The binder, a nanobody, covered a helical surface of a DUF465 domain-containing protein from an unclassified Nitrobacter. That surface was rich in leucines, with charged side chains among them.

Target sequence: MHHVLIQERTKQLISDLRGLIHLLDRNIQLAEKAQNSGIPNLDRLASARKLKGRKDALIATICRLR

Starting nanobody: DVQLVESGGGLVQPGGSLRLSCAASGDFFFMYIMGWYRQAPGKQRELVATIFPLGRANYADSVKGRFTISRDNAKNTVYLQMNSLRPEDTAVYYCNAKDVAKLFSDDGYWGQGTLVTVSS

The two are predicted to dock like this:
């Protein structure tokens, strides 16, 4: 019973982190799509790089939790 | 770096209500687990409520059904609605922000606190 509660909390946390990764992926795609429209935006490029860094950190966190 | 400023504390009668706010500065608010803690004189700081980036909330047993945590990511603000207040809810209430990308770090960021007094 004790370890089942720990596993369920961890599963819920991983689910939350995966949801956040999905949101980050969508925002990265939007930033990259604006660049590909032929009007480059340096602020959007820097934002996409920062979001990719945040995504990598979340993936590493999930790996540590498993 | 994140700076947190709490507001909304005050003096209220038992059975009354208060709404606390915590305004956060800095980037990536939407990636923070936001929390409310409280500390009564002579006691250790205790968790009251947390809210995850996508809205999942958790509560201390002592406040379930009376307090509601919420967040507005567009305003970089977290709220604590406190209903049916009791004298034992008297404490300094602190806002906390923990970056989900740094969950294995110790501290996160803390505000300076707002005083809530529940008294006749």

All structures and binding outcomes here were computed, and none was tested experimentally. Residues are numbered sequentially along each chain, without an antibody numbering scheme. Each round made replacements in the binder's loops (the CDRs) and compared the result with the incumbent, the best design up to that point.

## Round 1: CDR2

According to the structural model, P53L with R56S decreased binding. P53 had rested on target L20, while R56 had touched target Q12 and formed a salt bridge with target D16. Serine cannot supply that charge, a plausible cost, but the variant had no reliable pose to inspect.

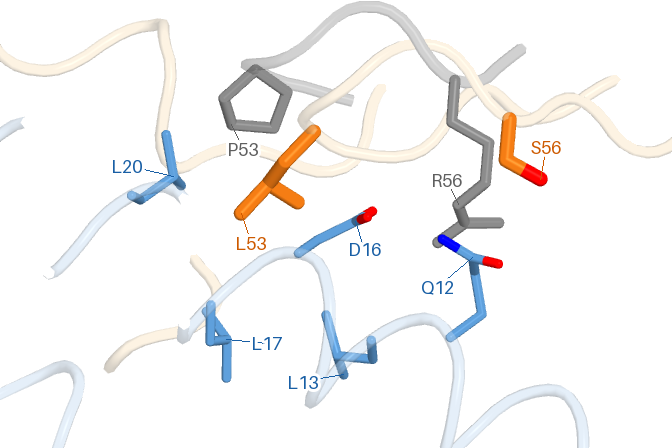
R56S and P53L near target Q12, D16 and L20, with old side chains gray, new ones orange and target residues blue. These views use one predicted model apiece and draw its polar contacts as dashes; only those that persist from model to model count as bonds in the text.

## Round 2: CDR3

Where D99P and F104L were made, predicted affinity fell sharply. D99 had paired with target R54, and F104 had lain against target T61, R64 and L65. Proline removes the charge and constrains the backbone, while leucine offers less surface than phenylalanine. The model could not place this variant confidently.

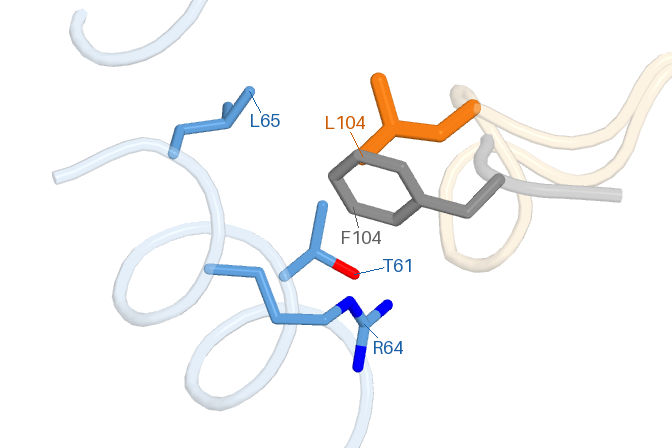
F104L beside target T61, R64 and L65.

## Round 3: CDR1 and CDR2

Versus the incumbent, M31E with F52W was predicted to bind worse. M31 had nestled among target L20, L24, R54 and L58, and F52 against target L13 and D16. No dependable pose emerged, though a carboxylate among leucines would probably be unfavorable.

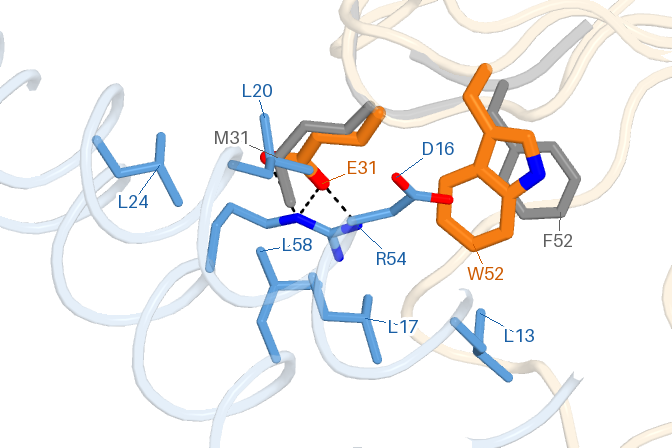
M31E and F52W near target L13, D16, L20, L24, R54 and L58.

## Round 4: CDR2

When L54S and R56S were introduced, the computed verdict was impaired binding. Binder L54 had covered target G19, and R56 had paired with target D16. Small polar serines offer neither that nonpolar cover nor that charge, although the variant's pose was too uncertain to confirm either explanation.

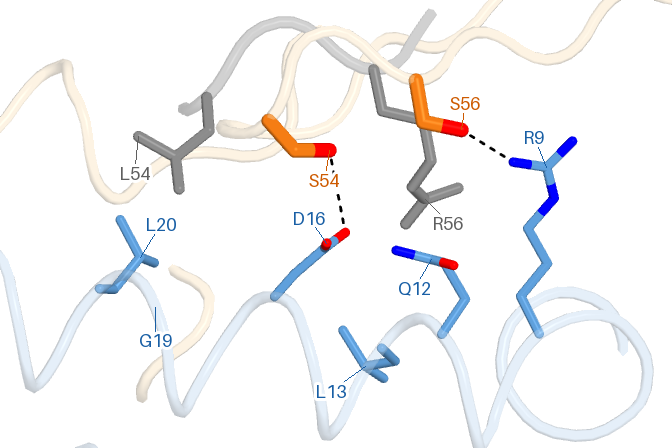
R56S and L54S near target Q12, D16 and G19.

## Round 5: CDR2

For F52G with A57T, the model's call was that binding went up. Glycine gave up the ring's contacts with target L13 and D16, and binder position 57 made no lasting contact before or after. Elsewhere, binder L54 reached target D16, L103 met target T61, and V100's backbone hydrogen-bonded to that threonine, while M31 left target L58. This resettling may have outweighed the missing ring. Both replacements were carried forward.

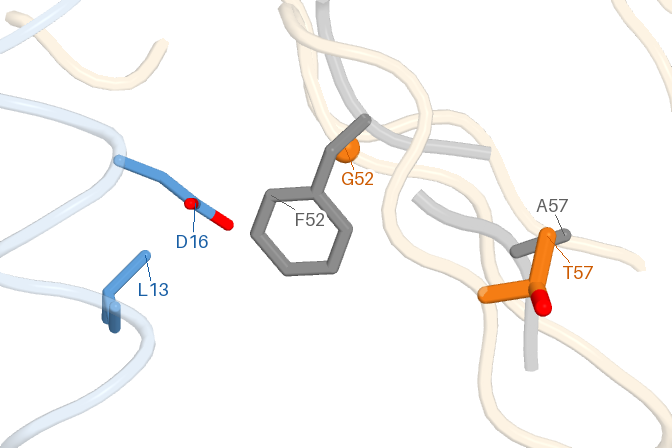
F52G and A57T, with target L13 and D16.

## Round 6: CDR2 and CDR3

Computed for N58E with A101V was tighter binding. A101 had touched only target A57, whereas valine also reached target R54 and L58. Binder position 58 stayed clear of steady contact. The branched side chain plausibly filled spare room, although V100 lost target L58 and both V100 and L103 lost their links to target T61. The pair joined the incumbent.

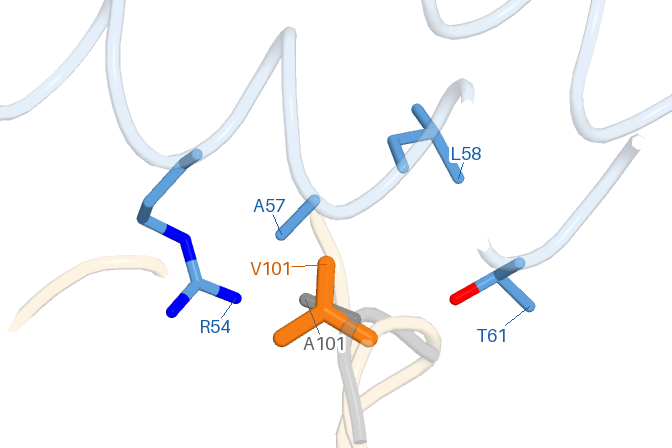
A101V against target R54, A57, L58 and T61.

## Round 7: CDR3

According to the model, D99T with V100D greatly decreased binding. Threonine removed the charge that had paired with target R54, and aspartate put a charge where valine had met target L17. Either could have been costly, and no trustworthy pose was found.

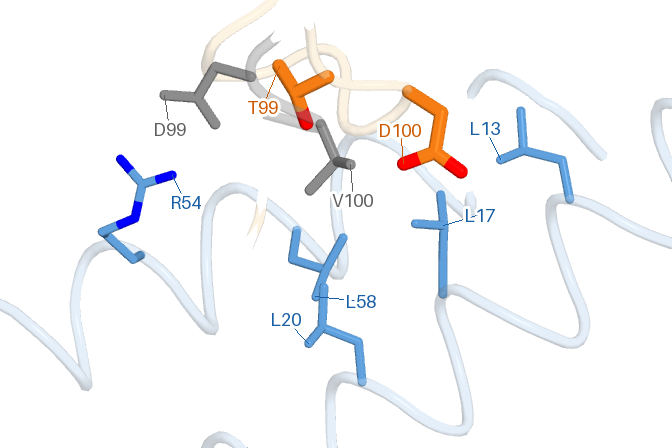
V100D and D99T laid onto the earlier design's pose, near target L17, L20, R54 and L58.

## Round 8: CDR1 and CDR2

Where Y32F and G52F were made, predicted affinity climbed. Y32 had only grazed target R54, and F32 made no steady contact. The restored F52 again covered target L13 and D16. Binder L54 traded target D16 for L20, and V100 regained target L58 and its backbone hydrogen bond to target T61.

Since both removing and restoring F52 accompanied gains, its value may have depended on the surrounding replacements. This variant became the incumbent.

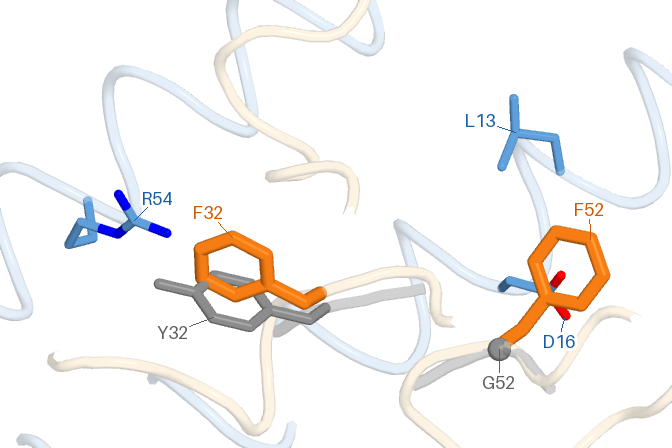
G52F and Y32F, with target L13, D16 and R54.

## Round 9: CDR1 and CDR3

Versus the incumbent, F28I with V100F was predicted to bind far worse. I28 kept target R54 but lost target L51. F100 spread over target L13, D16, L17 and L20, giving up target L58 and the hydrogen bond to T61. Binder F30, M31 and L54 each shed a leucine contact, and R56 came near the like-charged target R9. The bulky ring may have pushed its neighbors out of place.

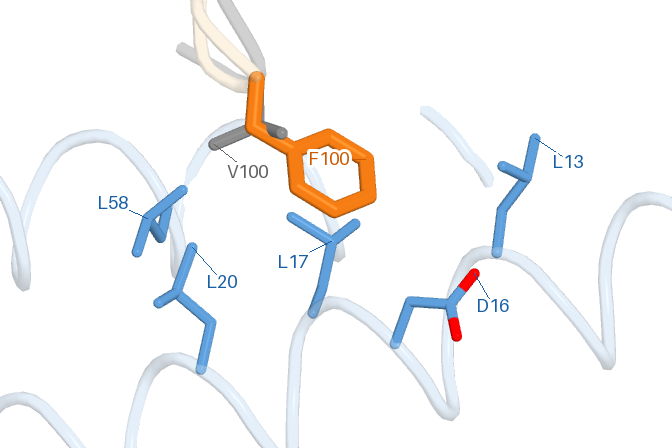
V100F among target L13, D16, L17, L20 and L58.

## Round 10: CDR2

With P53L and L54F introduced, the modeled verdict was poorer binding. L53 still met target L20, and F54 added target D16 to the G19 and L20 that leucine had covered. However, F52 lost target D16, and M31 and V100 lost target L58. The extra bulk seemed to disturb existing packing.

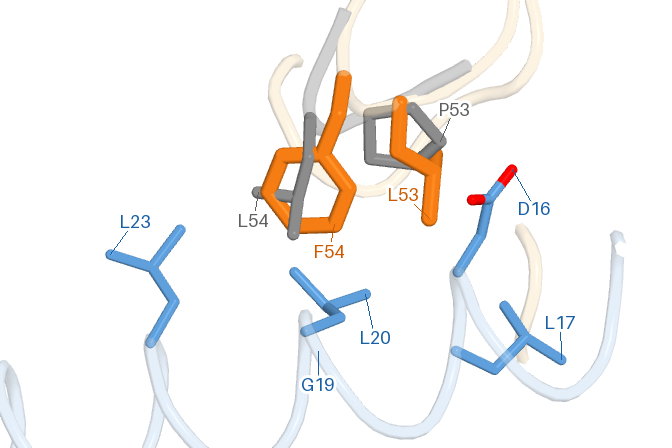
L54F and P53L near target D16, G19 and L20.

## Round 11: CDR2 and CDR3

For E58N with V101L, predicted binding was down. Binder E58 had merely brushed target Q12, and asparagine made no steady contact. L101 touched the same target R54, A57 and L58 as valine, but M31 and V100 lost target L58, and binder L54 lost target L20. The longer side chain may have propped the surfaces apart.

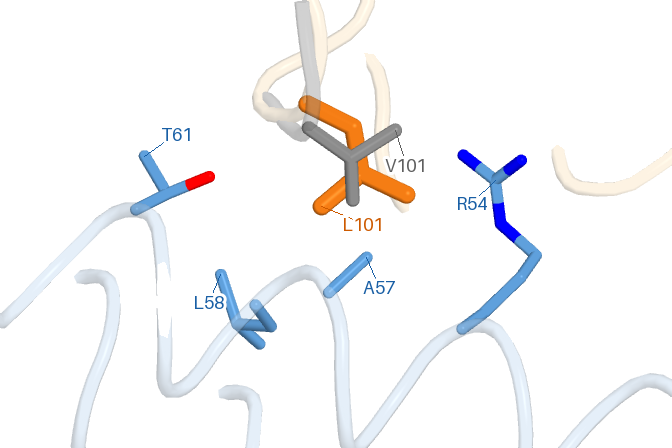
V101L beside target R54, A57, L58 and T61.

## Round 12: CDR3

Computed for V100Q with L103H was much weaker binding. V100 had sat against target L17 and L58, while L103 had only skimmed target L13 and T61. Polar glutamine probably suited those leucines poorly, but without a settled pose the replacements' effects stayed unclear.

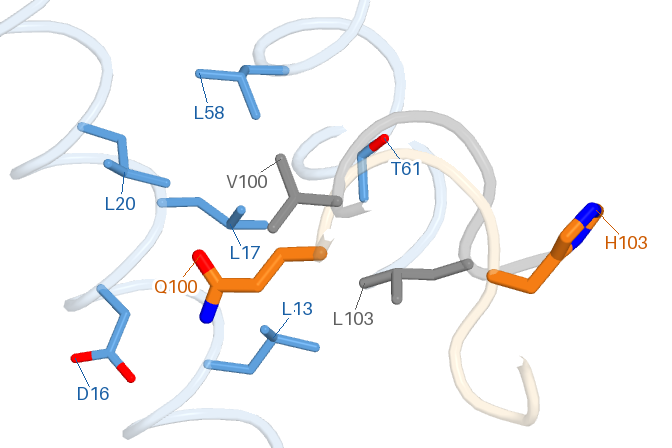
V100Q and L103H near target L13, L17, L58 and T61.

## Round 13: CDR2 and CDR3

The structural model indicated that P53L with V101L greatly decreased binding. Each leucine kept its predecessor's partners: target L20 for position 53, and target R54, A57 and L58 for position 101. Yet F52 lost target L13 and D16, and M31 lost target L58. As before, enlargement apparently came at the neighbors' expense.

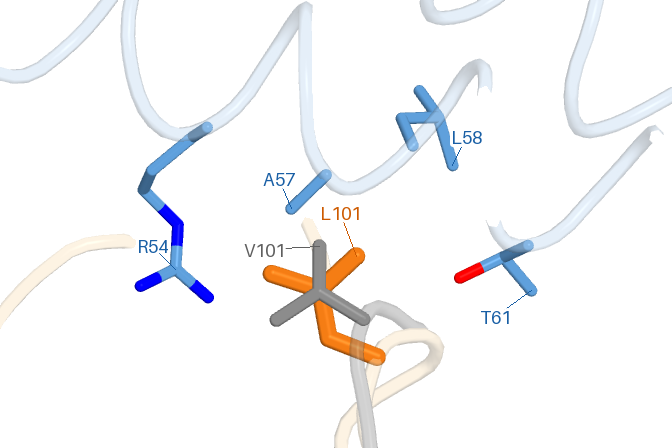
V101L with target R54, A57, L58 and T61.

## Round 14: CDR1 and CDR3

Where D27E and F104I were made, predicted affinity was roughly preserved. The longer E27 formed a salt bridge with target K50, which aspartate had not. I104 kept target R64 and L65 but lost T61. The backbone hydrogen bond to target T61 passed from V100 to V101, and L103 settled on target L13. Gains and losses may have canceled, and the incumbent stayed.

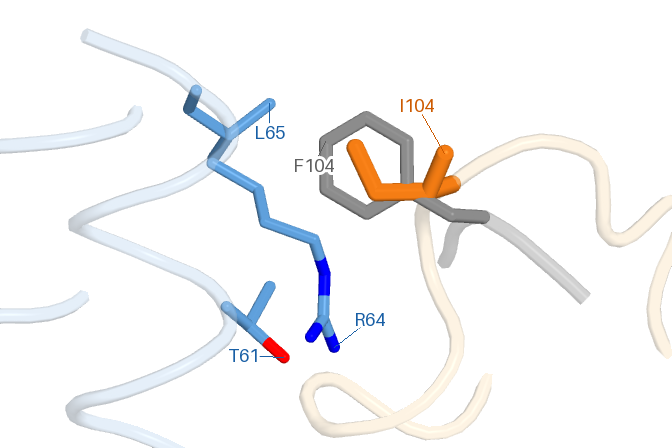
F104I beside target T61, R64 and L65.

## Round 15: CDR1 and CDR3

Versus the incumbent, M31L with F104D bound worse in the model. L31 kept target L20, L24 and R54 but missed L58, which the flexible methionine had reached. D104 formed a salt bridge with target R64 while losing T61 and L65. Nearby, V100 gained target L20 as F30 lost it. The new charge pair apparently did not repay the lost packing.

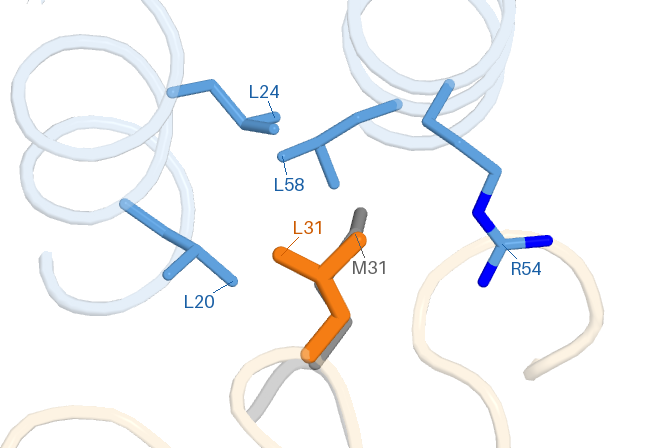
M31L among target L20, L24, R54 and L58.

## Round 16: CDR2 and CDR3

When R56Q and F104Q were introduced, the computed verdict was severe impairment. R56 had hydrogen-bonded to target Q12 and paired with target D16, but neutral glutamine only grazed them. Q104 kept just target R64, and F52 lost target D16. Losing both a salt bridge and nonpolar cover on target L65 could explain the drop.

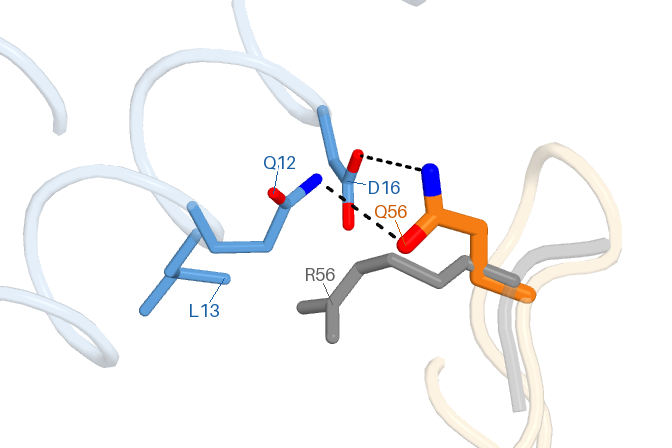
R56Q near target Q12, L13 and D16.

## Round 17: CDR2 and CDR3

For L54A with V101L, the model called binding down. Alanine still touched target G19 but fell short of L20. L101 kept valine's partners, yet M31 and V100 again lost target L58. V100 also gave up its hydrogen bond to target T61 while gaining L20. The recurring loss around target L58 suggested that leucine fitted position 101 less well than valine.

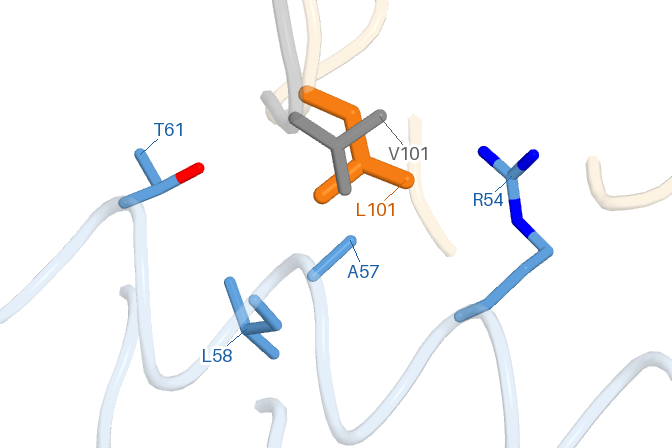
V101L next to target R54, A57, L58 and T61.

## Round 18: CDR1 and CDR2

Computed for I33P with E58G was far weaker binding. I33 and E58 had made only glancing contact with target L13 and Q12, respectively, and their successors made no steady contact. Binder F30 shifted from target L20 toward N27 and L51, M31 lost target L20 and L58, and V100 gained target L20. The faint direct contacts hardly explained the drop, but proline and glycine may have altered the loops' shapes.

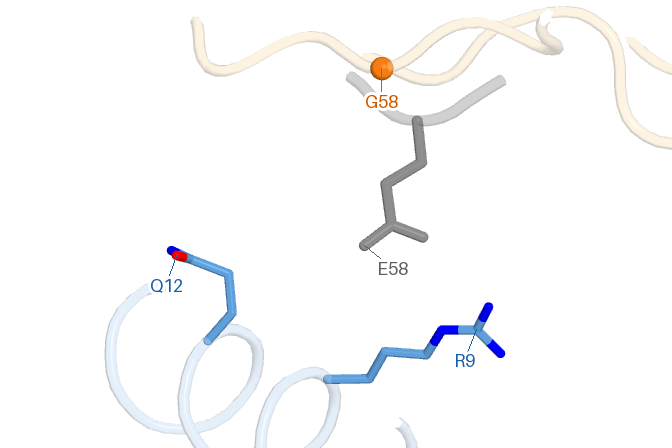
E58G near target R9 and Q12.

## What the predictions favored

The best design came from round 8 and differed from the start by Y32F, A57T, N58E and A101V. It was predicted to bind far better than the start, with a confidently modeled interface.

Final nanobody: DVQLVESGGGLVQPGGSLRLSCAASGDFFFMFIMGWYRQAPGKQRELVATIFPLGRTEYADSVKGRFTISRDNAKNTVYLQMNSLRPEDTAVYYCNAKDVVKLFSDDGYWGQGTLVTVSS

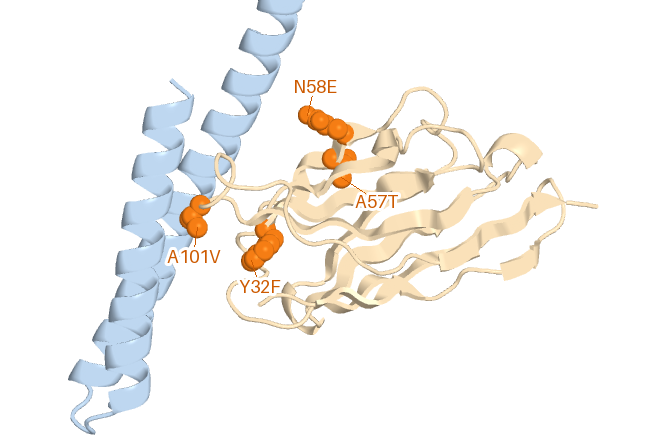
The final complex, with the target pale blue, the binder pale orange and side chains that differ from the start as orange spheres.

Because replacements came in pairs, these preferences are inferences. The predictions favored nonpolar cover from binder F28 on target L51, F30 and M31 around target L20 and L24, and F52, P53 and L54 along target L13 to L20. Compact valines suited binder positions 100 and 101, around target L17, A57 and L58. Position 104 appeared to need a sizable nonpolar side chain against target R64 and L65, with isoleucine tolerated alongside D27E. Charge was favored at binder R56, opposite target D16, and at D99, opposite target R54.

The predictions argued against removing either salt bridge, putting polar side chains at 100 or 104, burying a charge at 31, enlarging 53, 100 or 101, and combining proline at 33 with glycine at 58.